A minibinder against bacterial thiamine-phosphate synthase

The starting design was a 91-residue minibinder that laid its third helix against a largely helical patch of bacterial thiamine-phosphate synthase, with its N-terminal loop alongside. Every structure and change in binding described here was computed from predicted interfaces rather than measured.

Target sequence: MNKDLLKLYLVTDRYLCGKLGPIDTVKQAVMGGVTCVQLRDKDCTTNELIRYGKHIKEFLDQNNIPLIVNDNLEAAIQIGASGIHVGQSDMKVSDIRATIGSSMIVGLSCENLEQAKLVDNRDVDYVGISPLFTTPTKHDHSIPIGMQGLSDMIQLLDLPCVAIGGIKVEHCREIFSRGASGVAVISAICGQPSPEMAARRFRNEIKSFEKDPND

Starting binder sequence: MARRRFPPLTPDELLAYALFSAIRRSDNPKLQKLADEDDYLDQYVEFLQGKDPKKIFEKVLSLVKKVLSEEELQEFLEEYARLLEEFEREQ

In silico complex, binder last:
């Protein structure tokens, strides 16, 4: 897959988008330089997610931004999403790949080295390394991986990796210097007074690293 | 377990949100069918776009009234009231 799509990866959360709501948050974040959007909404029915996702996809296609759907493979297919992202307790990636072949991107969350060791590159196109740090937006209280854990998992995996969990703008340089292909954020963009400016601060930091990785 | 399930909403937004939630949670087959129809789903997307929540509430409630008998509507409105009170406590 083109790993440049993963550089600044927005994960939506309807509860954190505030009065702006999730659709306008996505629009502003894309204007700020988000490169990938995951549609994540655990409270939708499948048909609600499909209608909502088709609306989002129409906008994202105009801007050449891939849409990734969380969890719901039926919704991902009916929306015509660019991909699907799942966690360890969701549908198995081997079953997903058997259903869709190479037609969509498949992302998998990994929380530790044991999970990373089980990743099959035939089934998975990228890994979300989660959670990097503690964050108020996470309620499962997983043990944070940290920067050394990030490095260890990236070295083990022969796939693009996206770091997620508690990431702020000042973390980006180190995350990319350790070999990550991208950063994924929720509350650092969702619910901010200007999601566009929040996304731009991330994008500018990533561009600064790309210009001078040894700085 | 009484964790916040949605962002802080205005009173009108909360009324509409609770109405969608009550329809989604209903065991009534007429409401289950309504929840899959284009008119309902379009109102859901408008709500996510931040459109006028009063107009959305009125439109969705009118859709409910078209499919339910008077007795079914009373039962639904009682459930809606209980759910709305729950969401108000969680704000």
């Amino acid at each position: 897959m083109n790993k440049d799509l993963l550089k600044l990866y927005l994960v939506t959360d309807r509860y954190l988008c505030g009065k702006l709501g999730p659709i306008d948050t996505v629009k502003q974040a894309v204007m700020g330089g988000v490169t990938c959007v995951q549609l994540r909404d655990k409270d939708c029915t499948t048909n609600e997610l499909i209608r909502y996702g088709k609306h989002i996809k129409e906008f994202l296609d105009q801007n050449n931004i891939p849409l990734i759907v969380n969890d719901n493979l039926e919704a991902a297919i009916q929306i015509g999403a660019s991909g699907i992202h799942v966690g360890q307790s969701d549908m198995k990636v081997s079953d997903i790949r058997a259903t869709i072949g190479s037609s969509m991107i498949v992302g998998l969350s990994c929380e530790n080295l044991e999970q990373a060791k089980l990743v099959d590159n035939r089934d998975v196109d990228y890994v979300g390394i989660s959670p990097l740090f503690t964050t108020p937006t996470k309620h499962d209280h997983s043990i944070p991986i940290g920067m050394q854990g990030l490095s260890d998992m990236i070295q083990l995996l022969d796939l693009p990796c996206v770091a997620i969990g508690g990431i702020k703008v000042e973390h980006c340089r180190e995350i990319f210097s350790r070999g990550a292909s991208g950063v994924a954020v929720i509350s650092a963009i969702c619910g901010q007074p200007s999601p566009e400016m929040a996304a731009r601060r991330f994008r500018n930091e990533i561009k600064s690293f790309e210009k001078d990785p040894n700085d | 377990m009484a964790r916040r399930r949605f962002p802080p909403l205005t009173p009108d937004e909360l009324l509409a949100y609770a109405l969608f939630s009550a329809i989604r949670r209903s065991d009534n087959p007429k409401l289950q069918k309504l929840a899959d129809e284009d008119d309902y789903l379009d109102q859901y997307v408008e709500f996510l776009q931040g459109k006028d929540p009063k107009k959305i509430f009125e439109k969705v409630l009118s859709l409910v009234k078209k499919v339910l008998s008077e007795e079914e509507l009373q039962e639904f409105l009682e459930e809606y009231a209980r759910l709305l009170e729950e969401f108000e406590r969680e704000q």

Along that helix, binder Leu41, Tyr44, Val45 and Leu48 supplied the packing, while Asp38 and Asp42 formed salt bridges with target Arg51. From the first helix, binder Arg24 paired with target Glu48, and the N-terminal loop rested on target Tyr15. Each new design was compared with its parent, the best design up to that point.

The first design changed binder leucine 48 to tryptophan. The leucine had nestled against target Pro22, Ile23 and Tyr52. The modelled interaction got weaker, and the substitution was dropped. No reliable placement emerged, so it was only an inference that the indole was too bulky for this spot.

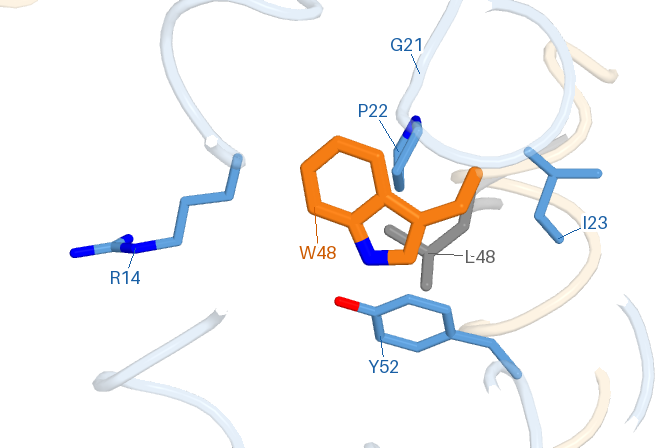
Leucine 48 to tryptophan near target Pro22, Ile23 and Tyr52, with the old side chain gray, the new one orange and target residues blue. Each close-up shows one of several predicted models, with close polar atoms joined by dashes; the text follows the consensus of the predictions, so the two can differ.

Next came binder leucine 41 to glutamine, where the leucine lay across target Asn47, Glu48 and Arg51. This design was predicted to bind far worse and was set aside. Its contacts were uncertain, but a polar amide probably made a poor replacement for a leucine covering the carbon portions of those side chains.

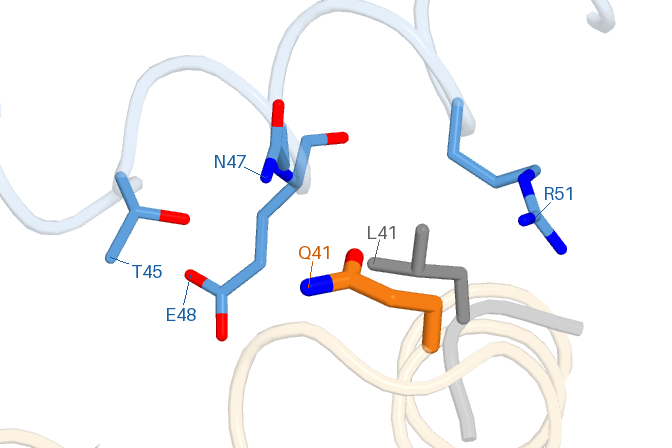
Leucine 41 to glutamine beside target Asn47, Glu48 and Arg51.

In the binder's loop, arginine 3 to serine was paired with phenylalanine 6 to tyrosine. The arginine had touched target His139, and the phenylalanine target Tyr15. Predicted binding was about the same, so the parent stayed. Ser3 found no lasting partner and Tyr6 only grazed Tyr15, which also lost its packing with binder Arg5. Those contacts apparently contributed little.

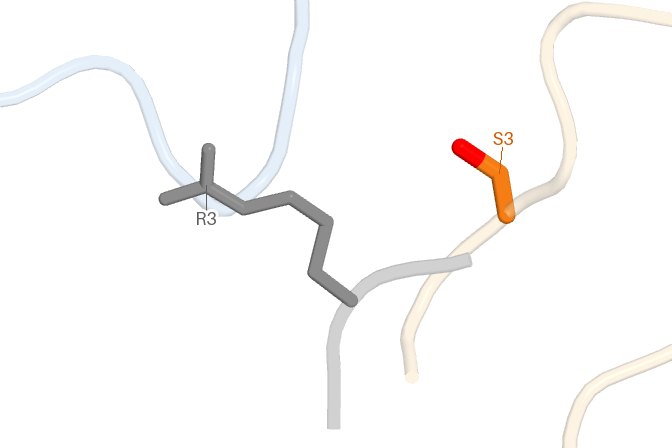
Arginine 3 to serine, with the old binder laid onto the new pose and no target residue near enough to draw.

Another design combined binder arginine 5 to methionine with tyrosine 44 to lysine. The arginine had held target Tyr15 and formed a salt bridge with Asp43, while the tyrosine had hydrogen-bonded to target Arg14 and lain against it, Cys44 and Glu48. The pair was expected to hurt and was not kept. The binder's position became uncertain. Losing the salt bridge or putting a positive charge near Arg14 could have been responsible, but the effects could not be separated.

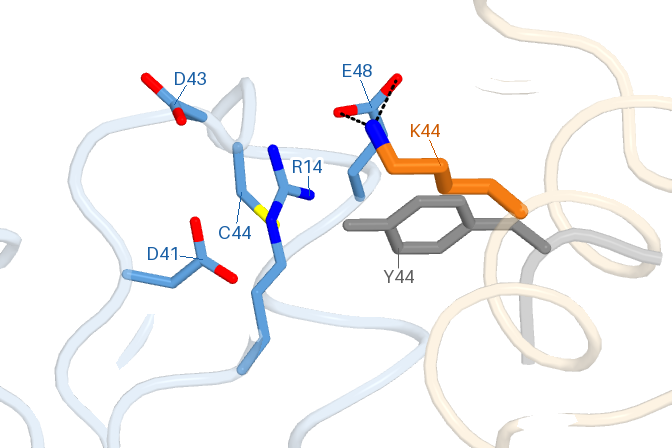
Tyrosine 44 to lysine among target Arg14, Cys44 and Glu48.

Binder proline 8 to asparagine altered a loop residue with no stable hold on the target. The modelled interaction got stronger, and this became the parent. Asn8 hydrogen-bonded to the backbone of target Leu16 and touched Gly18, so its amide plausibly anchored the loop as proline could not. Elsewhere, binder Arg24 gained packing with target Asp43, and binder Arg5 lost its packing with target Tyr15.

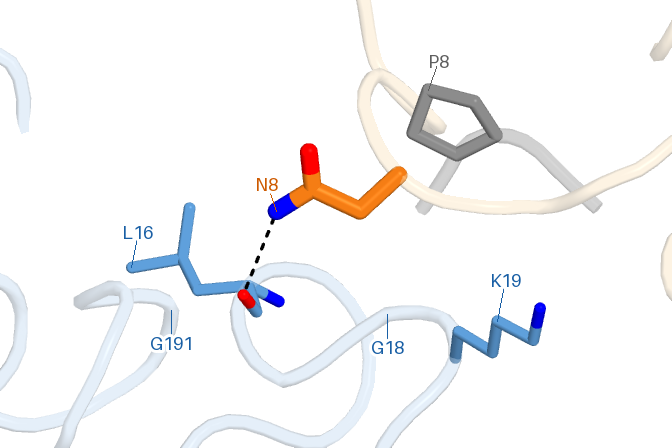
Proline 8 to asparagine near target Leu16, Gly18 and Lys19.

On the binder's third helix, glutamine 49 to glutamate replaced a residue that touched target Ile23 and hydrogen-bonded to His55. The prediction hardly moved, and glutamine stayed. Glutamate kept both contacts and also leaned on His55, suggesting that either similarly shaped side chain could serve.

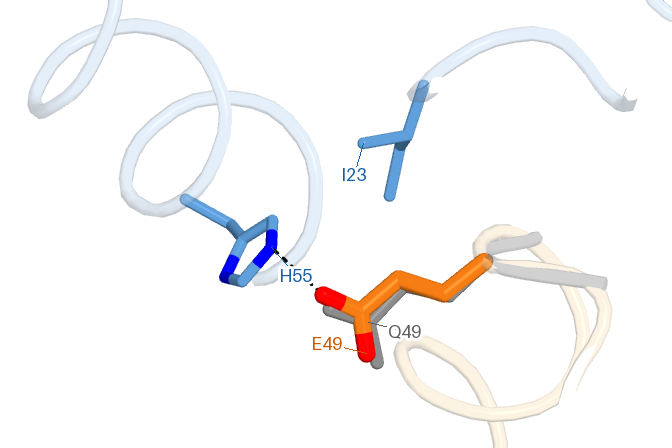
Glutamine 49 to glutamate beside target Ile23 and His55.

Binder leucine 41 to glycine then removed the side chain lying over target Asn47, Glu48 and Arg51. The modelled interaction got much weaker, and leucine was retained. The complex could not be placed with confidence. Glycine may have loosened the helix, but lost hydrophobic packing would account for the glutamine result as well.

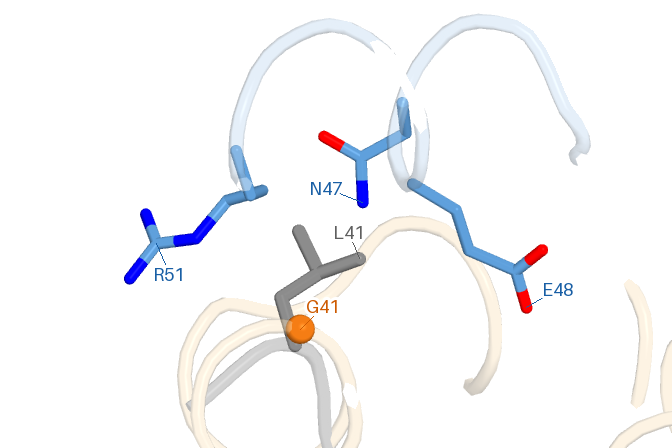
Leucine 41 to glycine facing target Asn47, Glu48 and Arg51.

The following design changed binder tyrosine 44 to phenylalanine. In this parent, the tyrosine hydrogen-bonded to target Asp41 and sat against Cys44 and Glu48. The design was predicted to bind better and was carried forward. Phe44 gave up the hydrogen bond, kept the packing and added contact with target Arg14. The ring seemed to be what mattered, and burying the hydroxyl may have cost more than its bond returned.

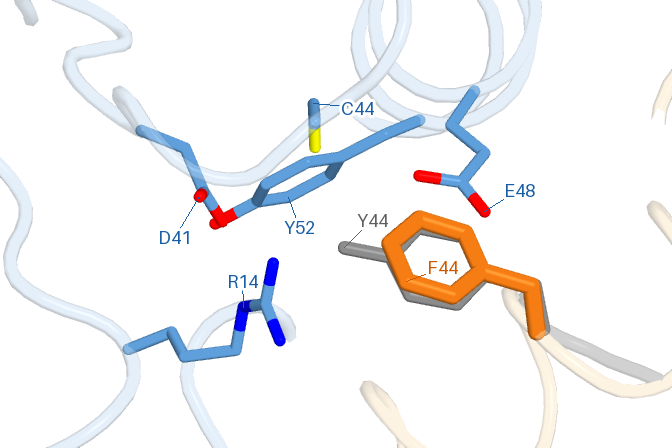
Tyrosine 44 to phenylalanine among target Arg14, Asp41, Cys44 and Glu48.

In the binder's first helix came arginine 24 to lysine. The arginine had paired with target Glu48, hydrogen-bonded to the Asp43 backbone and touched Asp43 and Thr45, all near the like charge of target Arg14. This substitution was expected to help, and it joined the parent. Lysine kept everything except the packing against Asp43. The contacts did not explain the gain, though a smaller cation may have fitted more easily beside Arg14.

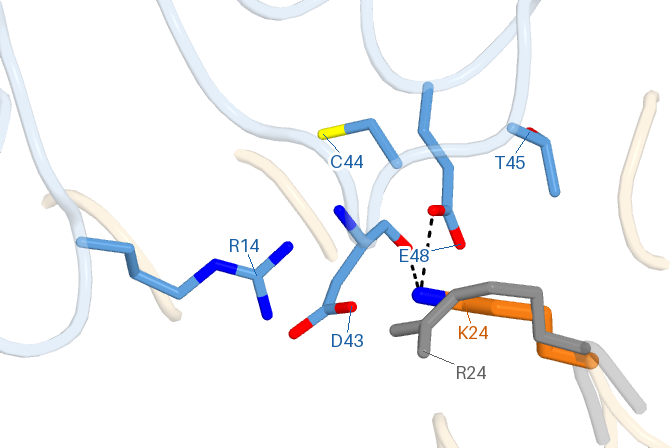
Arginine 24 to lysine near target Arg14, Asp43, Thr45 and Glu48.

Binder proline 7 to asparagine arrived together with tyrosine 17 to isoleucine. The loop proline had brushed target Tyr15, while the first-helix tyrosine both packed against it and hydrogen-bonded to it. The modelled interaction was essentially unchanged, and neither was adopted. Asn7 made no persistent contact, and Ile17 kept the packing alone, hinting that the hydrogen bond was dispensable.

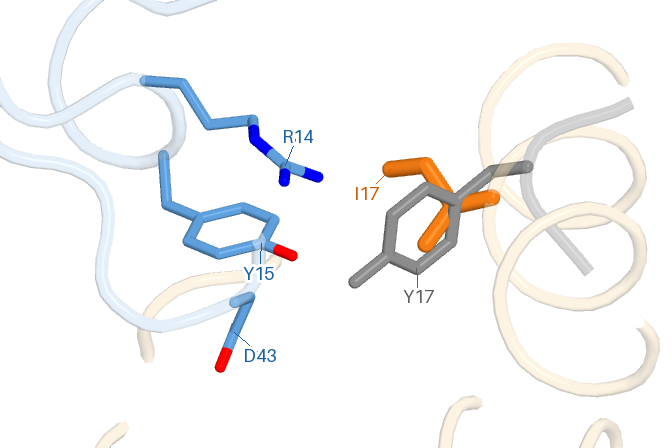
Tyrosine 17 to isoleucine near target Arg14, Tyr15 and Asp43.

Binder leucine 9 to tyrosine changed a loop residue that had no regular partner on the target. Predicted binding improved, giving a new parent. Tyr9 settled against target Tyr15, probably because its longer, aromatic side chain reached a surface that leucine had missed.

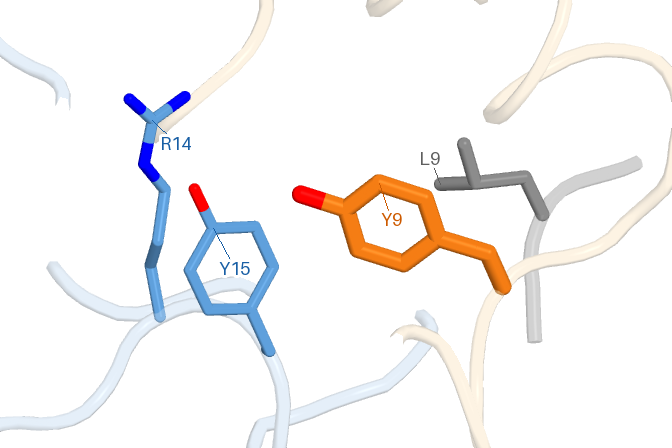
Leucine 9 to tyrosine beside target Arg14 and Tyr15.

Then came binder arginine 5 to lysine, at the loop's salt bridge with target Asp43. It was predicted to bind about as well, so the parent stood. Lysine preserved the bridge and added contact with target Tyr15, suggesting that either positive residue suited the site.

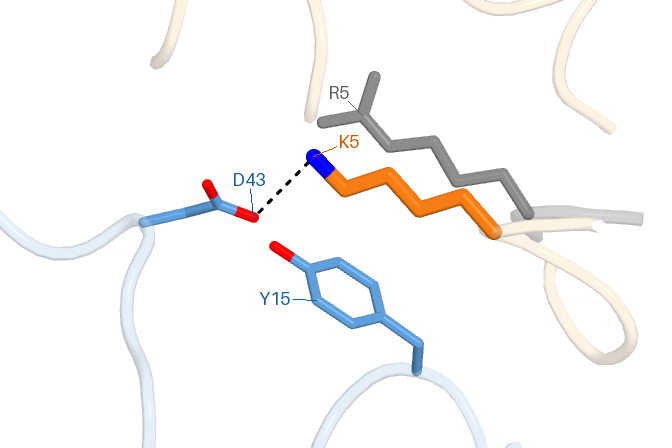
Arginine 5 to lysine beside target Tyr15 and Asp43.

Binder tyrosine 17 to tryptophan replaced a ring that now lay against target Arg14 and Tyr15 and hydrogen-bonded to Tyr15 and Asp43. The modelled interaction got weaker, and tyrosine stayed. Tryptophan kept the packing but lost the bonds. Binder Asn8 also lost its bond to target Leu16, and binder Tyr9 and Phe44 came away from target Tyr15 and Arg14 respectively, although binder Leu48 and Gln49 gained contacts. Since isoleucine had been tolerated in an earlier pair without hydrogen bonding, bulk that disturbed the neighbours seemed the likelier cause.

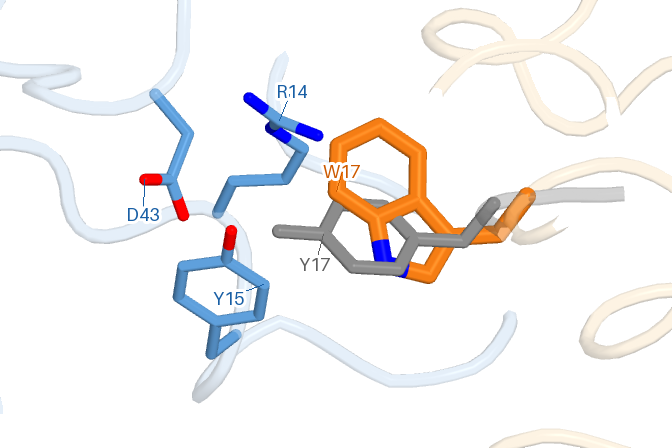
Tyrosine 17 to tryptophan near target Arg14, Tyr15 and Asp43.

Binder arginine 5 to lysine returned, this time with proline 7 to lysine. The arginine had paired with target Asp43, and the proline had skimmed target Tyr15 and Leu16. Together they were expected to help, and both were kept. Lys5 again met Asp43 and Tyr15, Lys7 had no settled contact, and binder Tyr17 lost its bond to Asp43. Because Lys5 alone had been neutral, the gain appeared to need Lys7, alone or in combination, for reasons the contacts did not reveal.

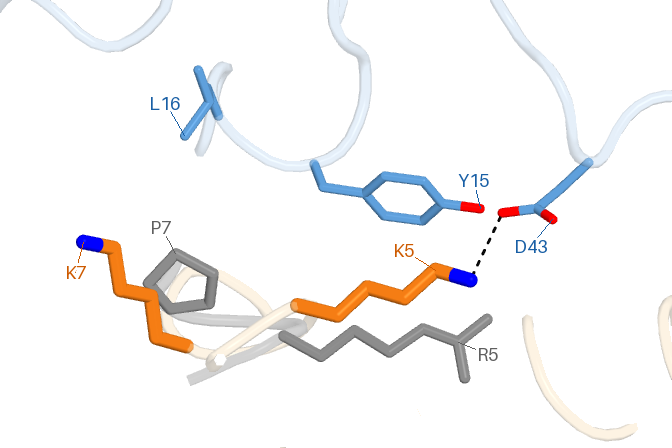
Arginine 5 to lysine and proline 7 to lysine near target Tyr15, Leu16 and Asp43.

Methionine 1 to serine and proline 53 to alanine altered the binder's N-terminus and fourth helix, where neither residue had consistently touched the target. Predicted binding stayed level, and the pair was left behind. The new residues were no more engaged, which probably explained the result, although a backbone hydrogen bond between binder Leu48 and target Ile23 disappeared.

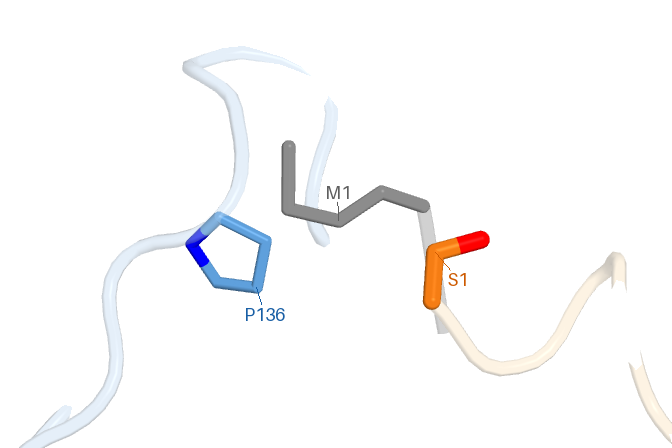
Methionine 1 to serine near target Pro136.

The best design overall was therefore the one that introduced Lys5 and Lys7 on top of Asn8, Tyr9, Lys24 and Phe44. It was predicted to bind far better than the starting design, with a confidently modelled interface.

Final binder sequence: MARRKFKNYTPDELLAYALFSAIKRSDNPKLQKLADEDDYLDQFVEFLQGKDPKKIFEKVLSLVKKVLSEEELQEFLEEYARLLEEFEREQ

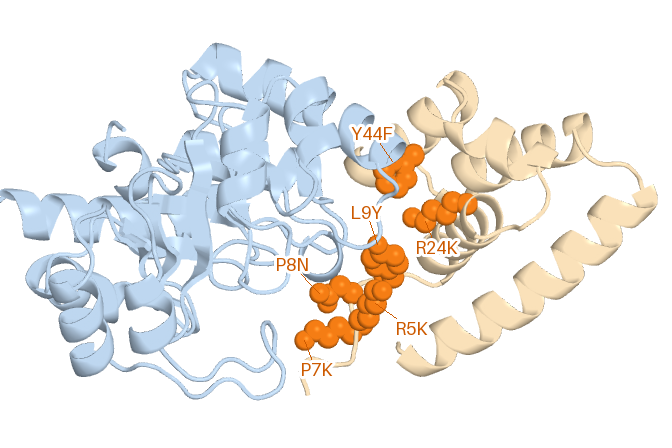
The whole final complex, with the target pale blue, the binder pale orange and the side chains that differ from the start as orange spheres.

What the predictions favored against this target was a hydrophobic helical face edged with polar partners. Binder Leu41 was the most sensitive position tested, joined by a plain aromatic ring at 44 and leucine at 48. Around them, binder Val45 packed on target Arg51 and His55, binder Asp38 and Asp42 paired with Arg51, and binder Asp36 and Tyr40 bonded to target Asn47 and Glu48, though none of these was varied.

Beyond that face, the predictions favored lysine at binder position 24 for target Glu48, a positive residue at 5 for target Asp43 accompanied by lysine at 7, an amide at 8 for the target Leu16 backbone, and an aromatic ring at 9 for target Tyr15. They argued against a polar or missing side chain at binder position 41, methionine at 5 combined with lysine at 44, and the bulk of tryptophan at 17 or 48.